# Designing an antibody Fv against a STAS domain-containing protein

Target, a STAS domain-containing protein from Pseudomonadota: MAIKITEQSDTLTHISIADEMTIYTVLEQKNELLAQLKPGQQLQLDLSAVPEIDSAGMQLLIHLKKKAKQLDNEFSLTNHSQTVVEVIGLFNLTSFFGDPIVITADRSAS

Starting Fv, with heavy (HC) and light (LC) chains each numbered sequentially: VH: QVQLKESGPGLVAPSQSLSITCTVSGFSLTDYAVNWIRQPPGKGLEWLGMIWSDGDTNYNSALKSRLSITKDNSKSQVFLKMNSLQTDDTARYYCARTLGRPKPIGGFEYWGQGTLVTVSA VL: DIQMTQTTSSLSASLGDRVTISCRASHDIDGNLNWYQQKPDGTLKLLIYYEEILNSGVPSRFSGSGSGTDYSLTISNLEQEDVATYFCQQLYNGRATFGGGTKLEIK

A model of the two together, with the target as the first chain:
């Protein structure tokens, strides 16, 4: 259960992802996440527990953002793992997602 | 529990006008657009038009001169009127609600059962 | 109005088959393409909206694809309950147009 709906109402769905977002995972993740893009509603993804994301994972997030715009869905990314922040920054995609980057305080110090 | 139900005359003579009422429940007409669609027996679906949540309307260009869609938000009713009926207007007439609101996006998620209208002398 | 064409009006296939139903728009509709199933009893159901998104309760063996003017509905592992007529529809700027439909039968 890597994808968990943590809040759902008539106007908002909040989802936590607790798995990598990579070429090995994105096909199944795409199907599950697209099902949550409701026209005229809001979808929030909490990425704080995502340990790894590659270019396929980034392409999935880009696809979701573009699809959400077509659906008049307010799609946003909330809370990022350190790895996700680094990849978003590396690809200069912070403004494309339009979300504040929030690094969780629960970093591994070792 | 979103429901739509069409109520129409059944049989209408040629050259007369058609009036069909769509009664809705489980949602507000101030939140969603409602569409009218017809299907002649053994044929495909034809979109007739829609009424937006704010009362604005769009119509099938080929039928626009004969169509009027109105609503009464307080009664939860949408009305279709079509003038100058001919035998090829015989069809099952449906009302349907869009998935999204207030903009009419995302396809027609809820449909009524449809009401058959036969245009015959 | 934008015209929607389903050139195949009927299609016959076997249980377990993978079938693809095509739909073409007269103008670029930028993924504003929905798919409907009409069962033999006349019941209509939204299957897919915005080209690829499965509506709630629709089995994952249904999928949609396409872009621009060319779109497809694919049914994998065909089952008896998939006997129906399938319609594509564009819905854009408060206007809609349906394709002519493709009737699917099981051999």
């Amino acid at each position: 259960m890597a994808i968990k709906i943590t809040e759902q109402s008539d106007t908002l769905t909040h989802i936590s992802i607790a798995d990598e977002m990579t070429i090995y995972t994105v096909l199944e993740q795409k199907n599950e996440l697209l099902a949550q893009l409701k026209p005229g509603q809001q979808l929030q993804l909490d990425l704080s527990a995502v340990p790894e994301i590659d270019s396929a994972g980034m392409q999935l997030l880009i696809h979701l953002k573009k699809k959400a715009k077509q659906l008049d869905n307010e799609f946003s990314l909330t809370n990022h793992s350190q790895t996700v922040v680094e990849v978003i920054g590396l690809f200069n995609l912070t403004s494309f997602f339009g979300d504040p980057i929030v690094i969780t305080a629960d970093r591994s110090a070792s | 529990q979103v429901q739509l139900k069409e109520s129409g005359p059944g049989l209408v003579a040629p050259s007369q006008s058609l009036s069909i009422t769509c009664t809705v429940s489980g949602f507000s007409l101030t939140d969603y657009a409602v569409n009218w669609i017809r299907q002649p027996p053994g044929k495909g679906l034809e979109w007739l038009g829609m009424i937006w949540s704010d009362g604005d309307t769009n119509y099938n260009s080929a039928l626009k001169s004969r169509l009027s869609i109105t609503k009464d938000n307080s009664k939860s009713q949408v009305f279709l009127k079509m003038n100058s009926l001919q035998t090829d207007d015989t069809a099952r007439y449906y009302c349907a609600r869009t998935l999204g609101r207030p903009k009419p996006i995302g396809g027609f998620e809820y449909w009524g059962q449809g009401t058959l209208v036969t245009v015959s002398a | 109005d934008i015209q929607m064409t389903q050139t195949t009006s009927s299609l016959s296939a076997s249980l377990g088959d993978r079938v693809t139903i095509s739909c073409r728009a007269s103008h670029d509709i930028d993924g504003n393409l929905n798919w409907y199933q009409q069962k033999p009893d006349g019941t209509l159901k939204l299957l897919i909206y915005y080209e690829e998104i499965l509506n709630s309760g629709v089995p994952s063996r249904f999928s949609g694809s396409g872009s621009g003017t060319d779109y497809s509905l694919t049914i994998s592992n065909l089952e008896q309950e998939d006997v129906a007529t399938y319609f594509c529809q564009q819905l854009y700027n408060g206007r809609a147009t349906f394709g002519g439909g493709t009737k699917l039968e099981i051999k």

Every structure and binding outcome here comes from computation rather than experiment.

## CDR-H3 and the edge of CDR-L2

Will HC K103H with LC Y49I and I53V let the starting design engage the target more strongly? No, far less strongly, by prediction, and no reliable pose emerges. LC Tyr49 originally rests on the target's Pro39 and Leu71, and LC Ile53 on Leu34, Lys67 and Leu71 (residues without HC or LC are the target's). Shrinking both may strip away hydrophobic cover. HC Lys103 only grazes Asp72.

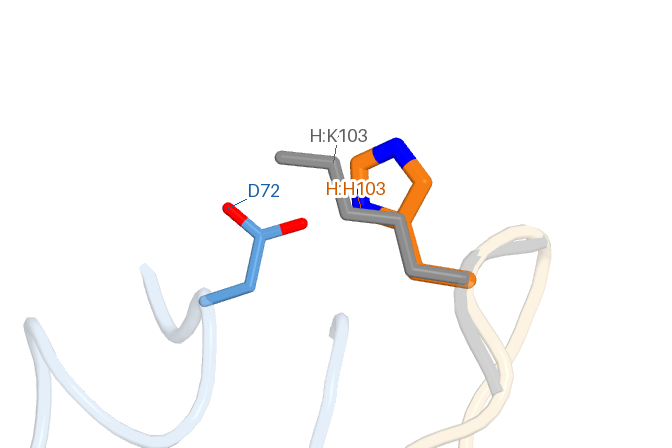
HC K103H near Asp72, overlaid on the earlier pose, with the old side chain gray, the new orange and target residues blue. In every panel, a dashed line is a polar contact in that particular model; the text follows the consensus of the predictions, so the two can differ.

Should we worry that HC G100A and I105V with LC Y50Q might wreck binding? No, they are predicted to enhance it, and this mutant becomes the parent. The pose shifts. LC Gln50 keeps tyrosine's backbone hydrogen bond to Lys67 and its Leu71 packing, but hydrogen-bonds to Gln70's side chain instead of its backbone. HC Val105 retains Leu71 while leaving Pro39, and HC Ala100 brushes both. No single substitution can take the credit.

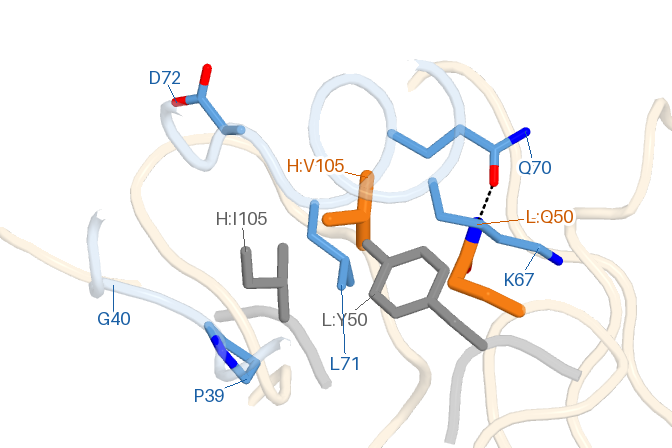
LC Y50Q and HC I105V with Pro39, Lys67, Gln70 and Leu71.

How do HC L99M with LC D30E and Y49R affect the thermodynamic favorability of binding? The predicted favorability drops sharply. HC Met99 still meets Pro39, and LC Glu30 keeps the backbone bond to Gln70. LC Arg49, in the framework, trades Leu71 packing for Pro39 contact and a hydrogen bond to Leu37's backbone. A charge may be costly on this nonpolar surface.

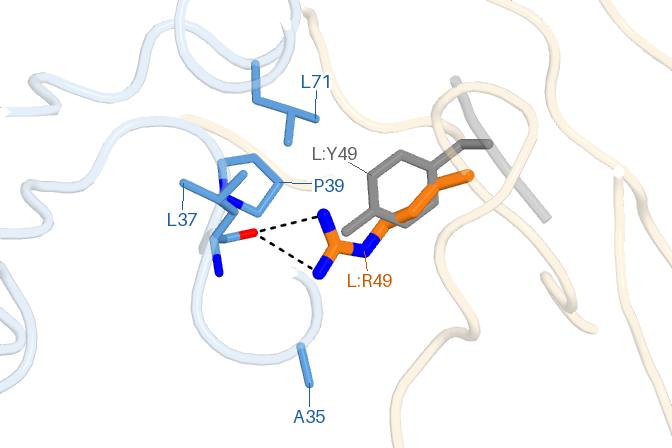
LC Y49R with Leu37, Pro39 and Leu71.

## CDR-L2 along the target helix

Good or bad for binding: HC P102K with LC Q50Y? Bad, the prediction says. Restoring LC Tyr50 adds packing on Gln70 but moves the hydrogen bond back to that residue's backbone, perhaps a poorer match. HC Lys102 loses proline's faint touch on Asp72. Either change could be responsible.

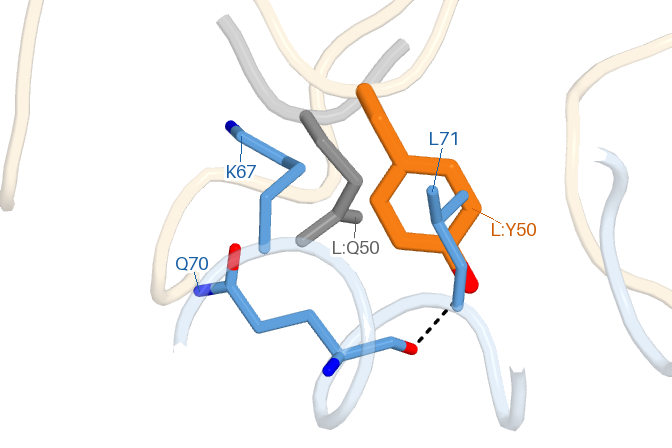
LC Q50Y with Lys67, Gln70 and Leu71.

True or false: HC R101L with LC Q50L and I53V would cost some binding. True, a loss is predicted. LC Leu50 adds packing on Lys67 and Gln70, but its side chain cannot hydrogen-bond. The shorter LC Val53 meets Lys67 instead of Leu34, and HC Leu101 no longer skims Asp72. The extra packing apparently fails to cover these losses.

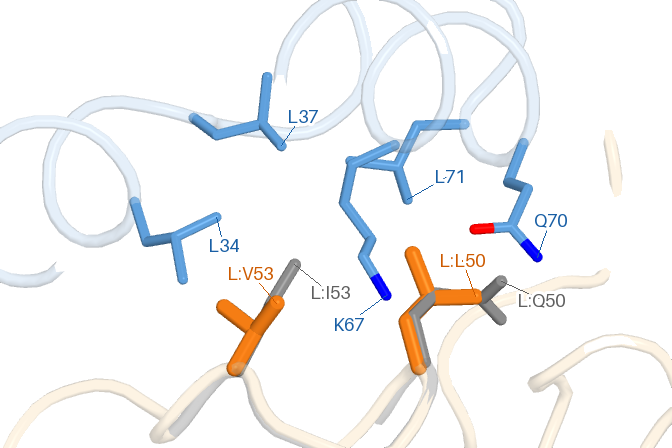
LC Q50L and I53V with Leu34, Lys67, Gln70 and Leu71.

Will LC Q50Y and E52D tighten the hold on the target? No, the modelled hold weakens. LC Asp52 preserves the salt bridges to Lys30 and Lys67 and the hydrogen bond to His63 but, one carbon shorter, stops packing on Leu34 and Lys67. LC Tyr50 again bonds to Gln70's backbone. The pose shifts, taking HC Val105 off Leu71, although HC Lys103 gains a salt bridge to Asp72.

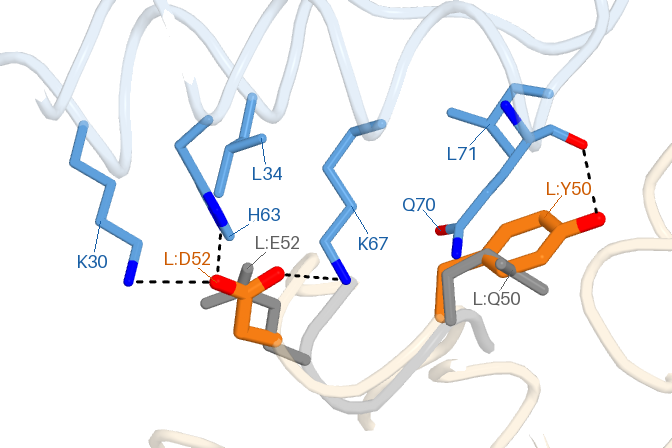
LC E52D and Q50Y with Lys30, Leu34, His63, Lys67 and Gln70.

Is there reason to fear HC L99W with LC E51K and I53Y? Yes, predicted binding is much worse, with no dependable pose. The parent's LC Glu51 forms a salt bridge with Lys67, which a lysine would probably repel. The two large rings may also crowd the places where HC Leu99 meets Pro39 and LC Ile53 meets Leu34.

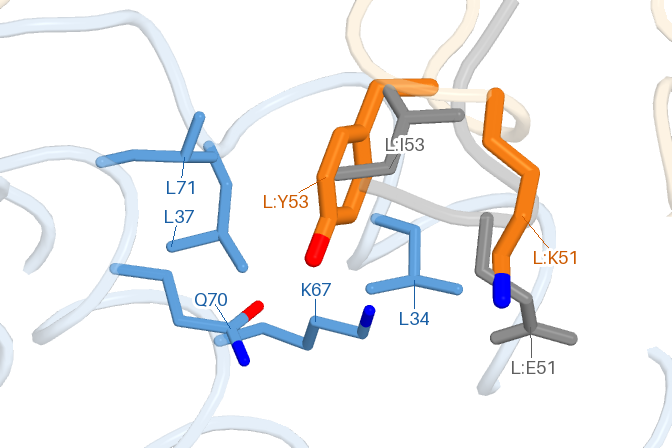
LC I53Y and E51K with Leu34, Lys67 and Leu71.

## CDR-L1 and CDR-H3 on either side of Leu71

What happens to the favorability of binding with HC A100L and LC D30S and N32D? It is computed to fall. HC Leu100 packs properly on Pro39 and Leu71, but HC Val105 loses Leu71, possibly displaced by its larger neighbor. Meanwhile LC Ser30 and LC Asp32 lose touch with Gln70, and LC Gln50 gives up its hydrogen bond there while gaining Lys67 packing.

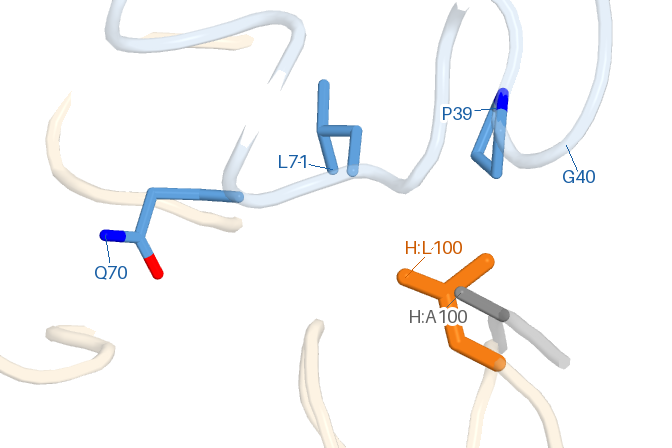
HC A100L with Pro39, Gly40 and Leu71.

Are LC D30H, G31A and E51L good or bad for binding? Very bad, as modelled, and the complex cannot be placed with confidence. In the parent, LC Asp30 makes a backbone hydrogen bond to Gln70, LC Gly31 lies close to Lys67, and LC Glu51 pairs with that lysine. Removing two acids beside a lysine-rich helix plausibly hurts, as might the added methyl group.

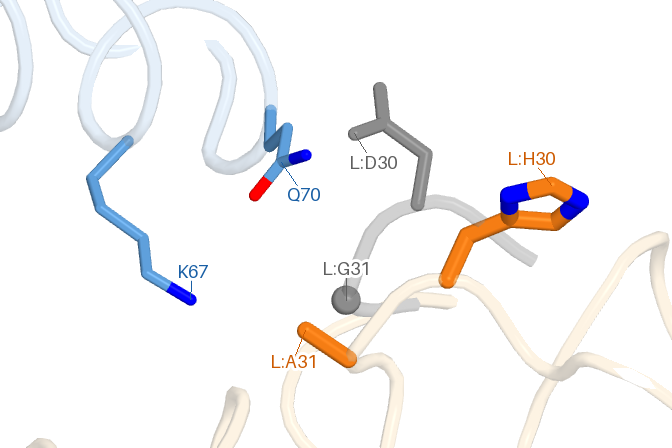
LC D30H and G31A with Lys67 and Gln70.

True or false: HC L99M and R101P would sacrifice binding. False, they bring a predicted gain, and both carry forward into a new parent. HC Met99 lies on Pro39 as leucine did, while HC Pro101 lightly touches Gly40 as well as Asp72. Elsewhere, HC Lys103 forms a salt bridge with Asp72, LC Tyr49 regains Pro39, and LC Gln50 packs on Gln70. Proline may steady CDR-H3 in a helpful shape, though it is not tested alone.

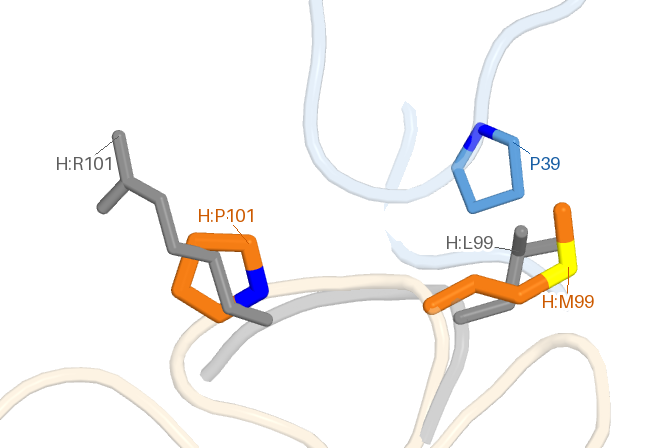
HC L99M and R101P with Pro39, the earlier binder overlaid on the new pose.

Will HC P101L with LC N32T and Y92I strengthen binding? No, it is expected to be far weaker. HC Leu101 loses the light contacts with Gly40 and Asp72, and LC Thr32 the one with Gln70. LC position 92, in CDR-L3, has no lasting contact either way, and LC Tyr49 gains a hydrogen bond to Leu37's backbone. These small changes do not explain so large a drop; altered loop shape might.

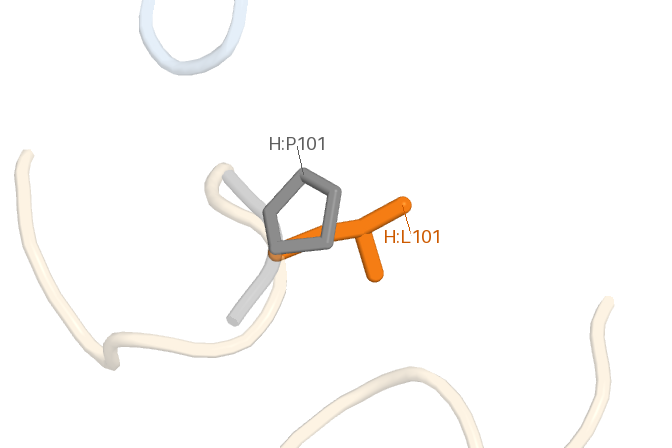
HC P101L, with no target residue near enough to draw.

## The Pro39 patch and the surrounding loops

Should HC S53W, N58S and M99L worry us? Yes, predicted binding deteriorates greatly, leaving no trustworthy pose. Neither CDR-H2 position, 53 or 58, holds the target in the parent, and HC Leu99 sat on Pro39 in earlier designs. The contacts leave this unexplained, though a bulky tryptophan could disturb neighboring loops.

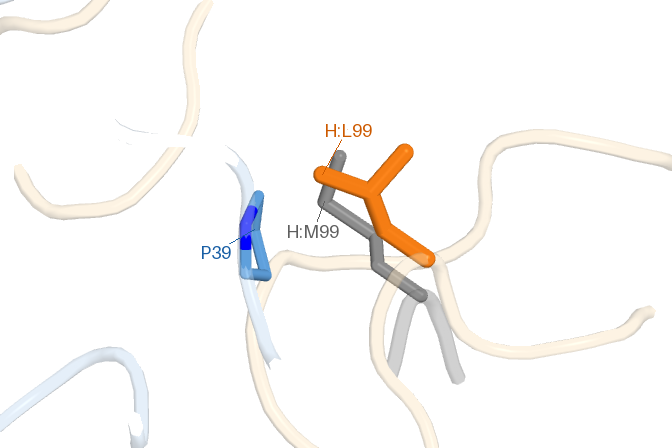
HC M99L with Pro39.

How does binding energetics respond to HC M99L with LC Q50H and N93S? Computed favorability falls steeply, and the pose is again uncertain. Histidine's rigid ring may not reproduce the way LC Gln50 bonds to Gln70 while lying against Leu71. LC Asn93 has no stable contact to lose, but the return to HC Leu99 could contribute.

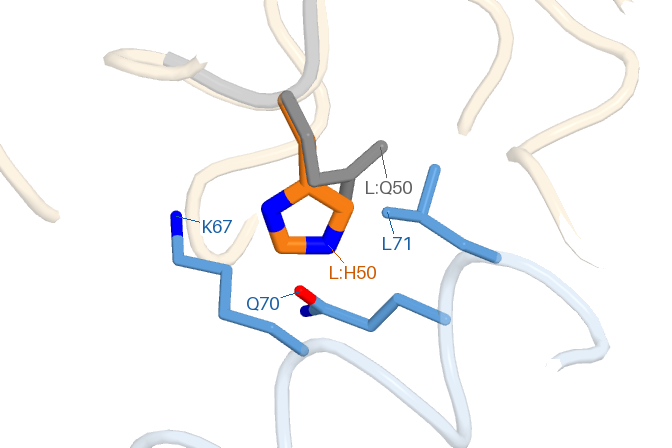
LC Q50H with Lys67, Gln70 and Leu71, overlaid on the earlier pose.

Good or bad for binding: HC N58S and P102K with LC Y49F? Good, by prediction, and all three join the parent. LC Phe49 covers Pro39 and Leu71 just as tyrosine did, and shedding the hydroxyl may suit that nonpolar patch. Neither HC Ser58 nor HC Lys102 holds the target, so the contacts do not identify the cause. P102K appeared earlier in a losing mutant, a reminder that a combination's outcome need not apply to each member.

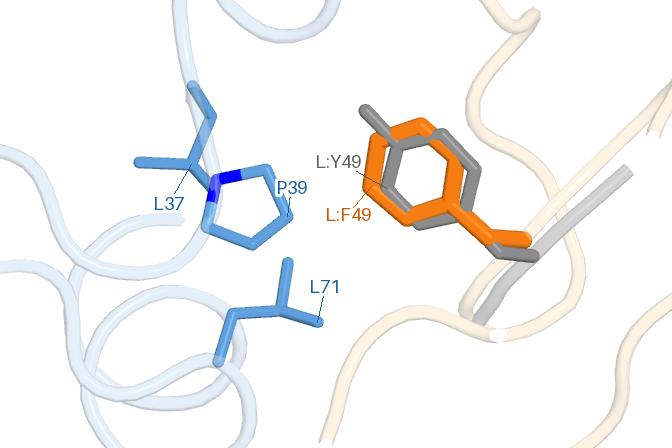
LC Y49F with Leu37, Pro39 and Leu71.

True or false: HC A100G and K103S with LC Q50Y would cost binding. True, the predicted loss is large, and no convincing pose remains. In the parent, HC Ala100 now packs on Pro39, and HC Lys103 lies against Asp72 in a salt bridge. Glycine removes that methyl group and serine the charge, while tyrosine replaces the amide that bonds to Gln70. All three could matter.

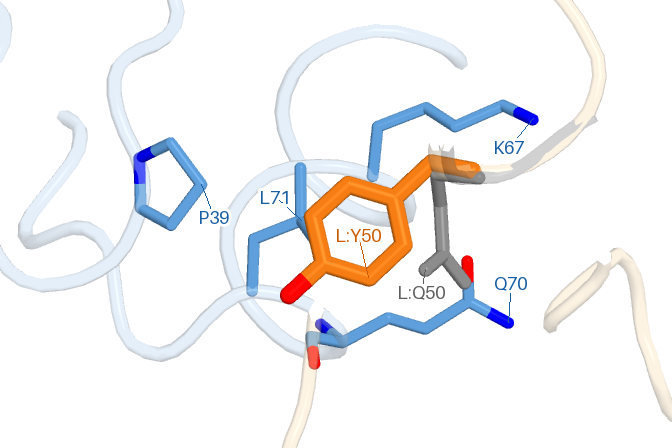
LC Q50Y with Lys67, Gln70 and Leu71, overlaid on the earlier pose.

Will LC Q50Y and E52D help this parent bind more strongly? No, predicted binding is much weaker. LC Asp52 again keeps its polar partners but loses packing on Leu34 and Lys67. LC Tyr50 packs on Lys67, Gln70 and Leu71 yet makes no hydrogen bond to Gln70. LC Asp30 also loses its backbone bond to Gln70 and the parent's salt bridge with Lys66, suggesting that the disturbance spreads into CDR-L1.

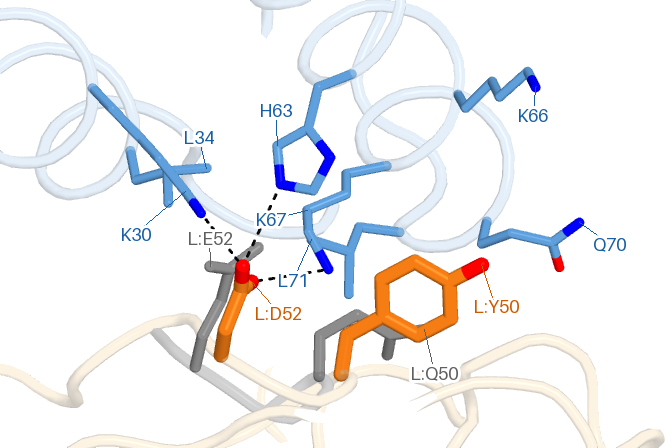
LC E52D and Q50Y with Lys30, Leu34, His63, Lys66, Lys67 and Gln70.

## What this target wants from a binder

The best design carries HC N58S, L99M, G100A, R101P, P102K and I105V, plus LC Y49F and Y50Q. Its modelled interface is confident, and its predicted binding is far better than at the start.

Its sequence: VH: QVQLKESGPGLVAPSQSLSITCTVSGFSLTDYAVNWIRQPPGKGLEWLGMIWSDGDTSYNSALKSRLSITKDNSKSQVFLKMNSLQTDDTARYYCARTMAPKKPVGGFEYWGQGTLVTVSA VL: DIQMTQTTSSLSASLGDRVTISCRASHDIDGNLNWYQQKPDGTLKLLIFQEEILNSGVPSRFSGSGSGTDYSLTISNLEQEDVATYFCQQLYNGRATFGGGTKLEIK

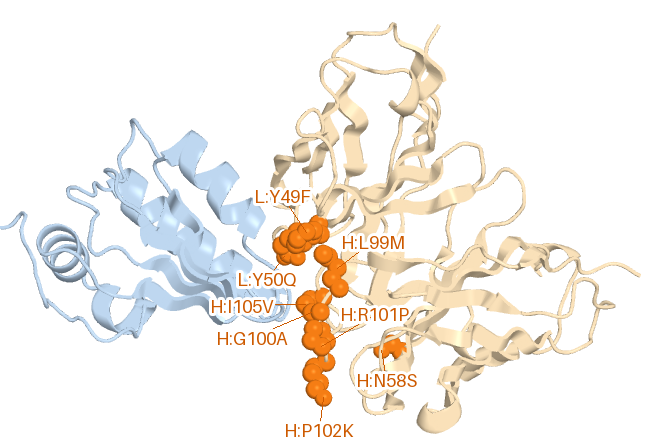
The final complex, with the target pale blue, the binder pale orange and side chains that differ from the start as orange spheres.

The predictions favor acids facing the target's lysines: LC Asp30 at Lys66, LC Glu51 at Lys67, and LC Glu52 between Lys30 and Lys67, where it also reaches His63 and Leu34. They favor glutamine at LC 50 to hydrogen-bond with Gln70, and lysine at HC 103 opposite Asp72.

The nonpolar surface appears to want closely fitting hydrophobic groups: LC Phe49 across Pro39 and Leu71, LC Ile53 on Leu34, HC Met99 and HC Ala100 on Pro39, and HC Val105 on Leu71. HC Pro101 may support them through loop shape.

The predictions discourage removing or reversing the acids, shortening LC Glu52, placing a charge at LC 49, resizing LC Ile53, and replacing LC Gln50 with tyrosine, leucine or histidine. Because every mutant combines substitutions, these preferences are inferences, but they suggest that extra packing is seldom worth the loss of a well-placed polar contact.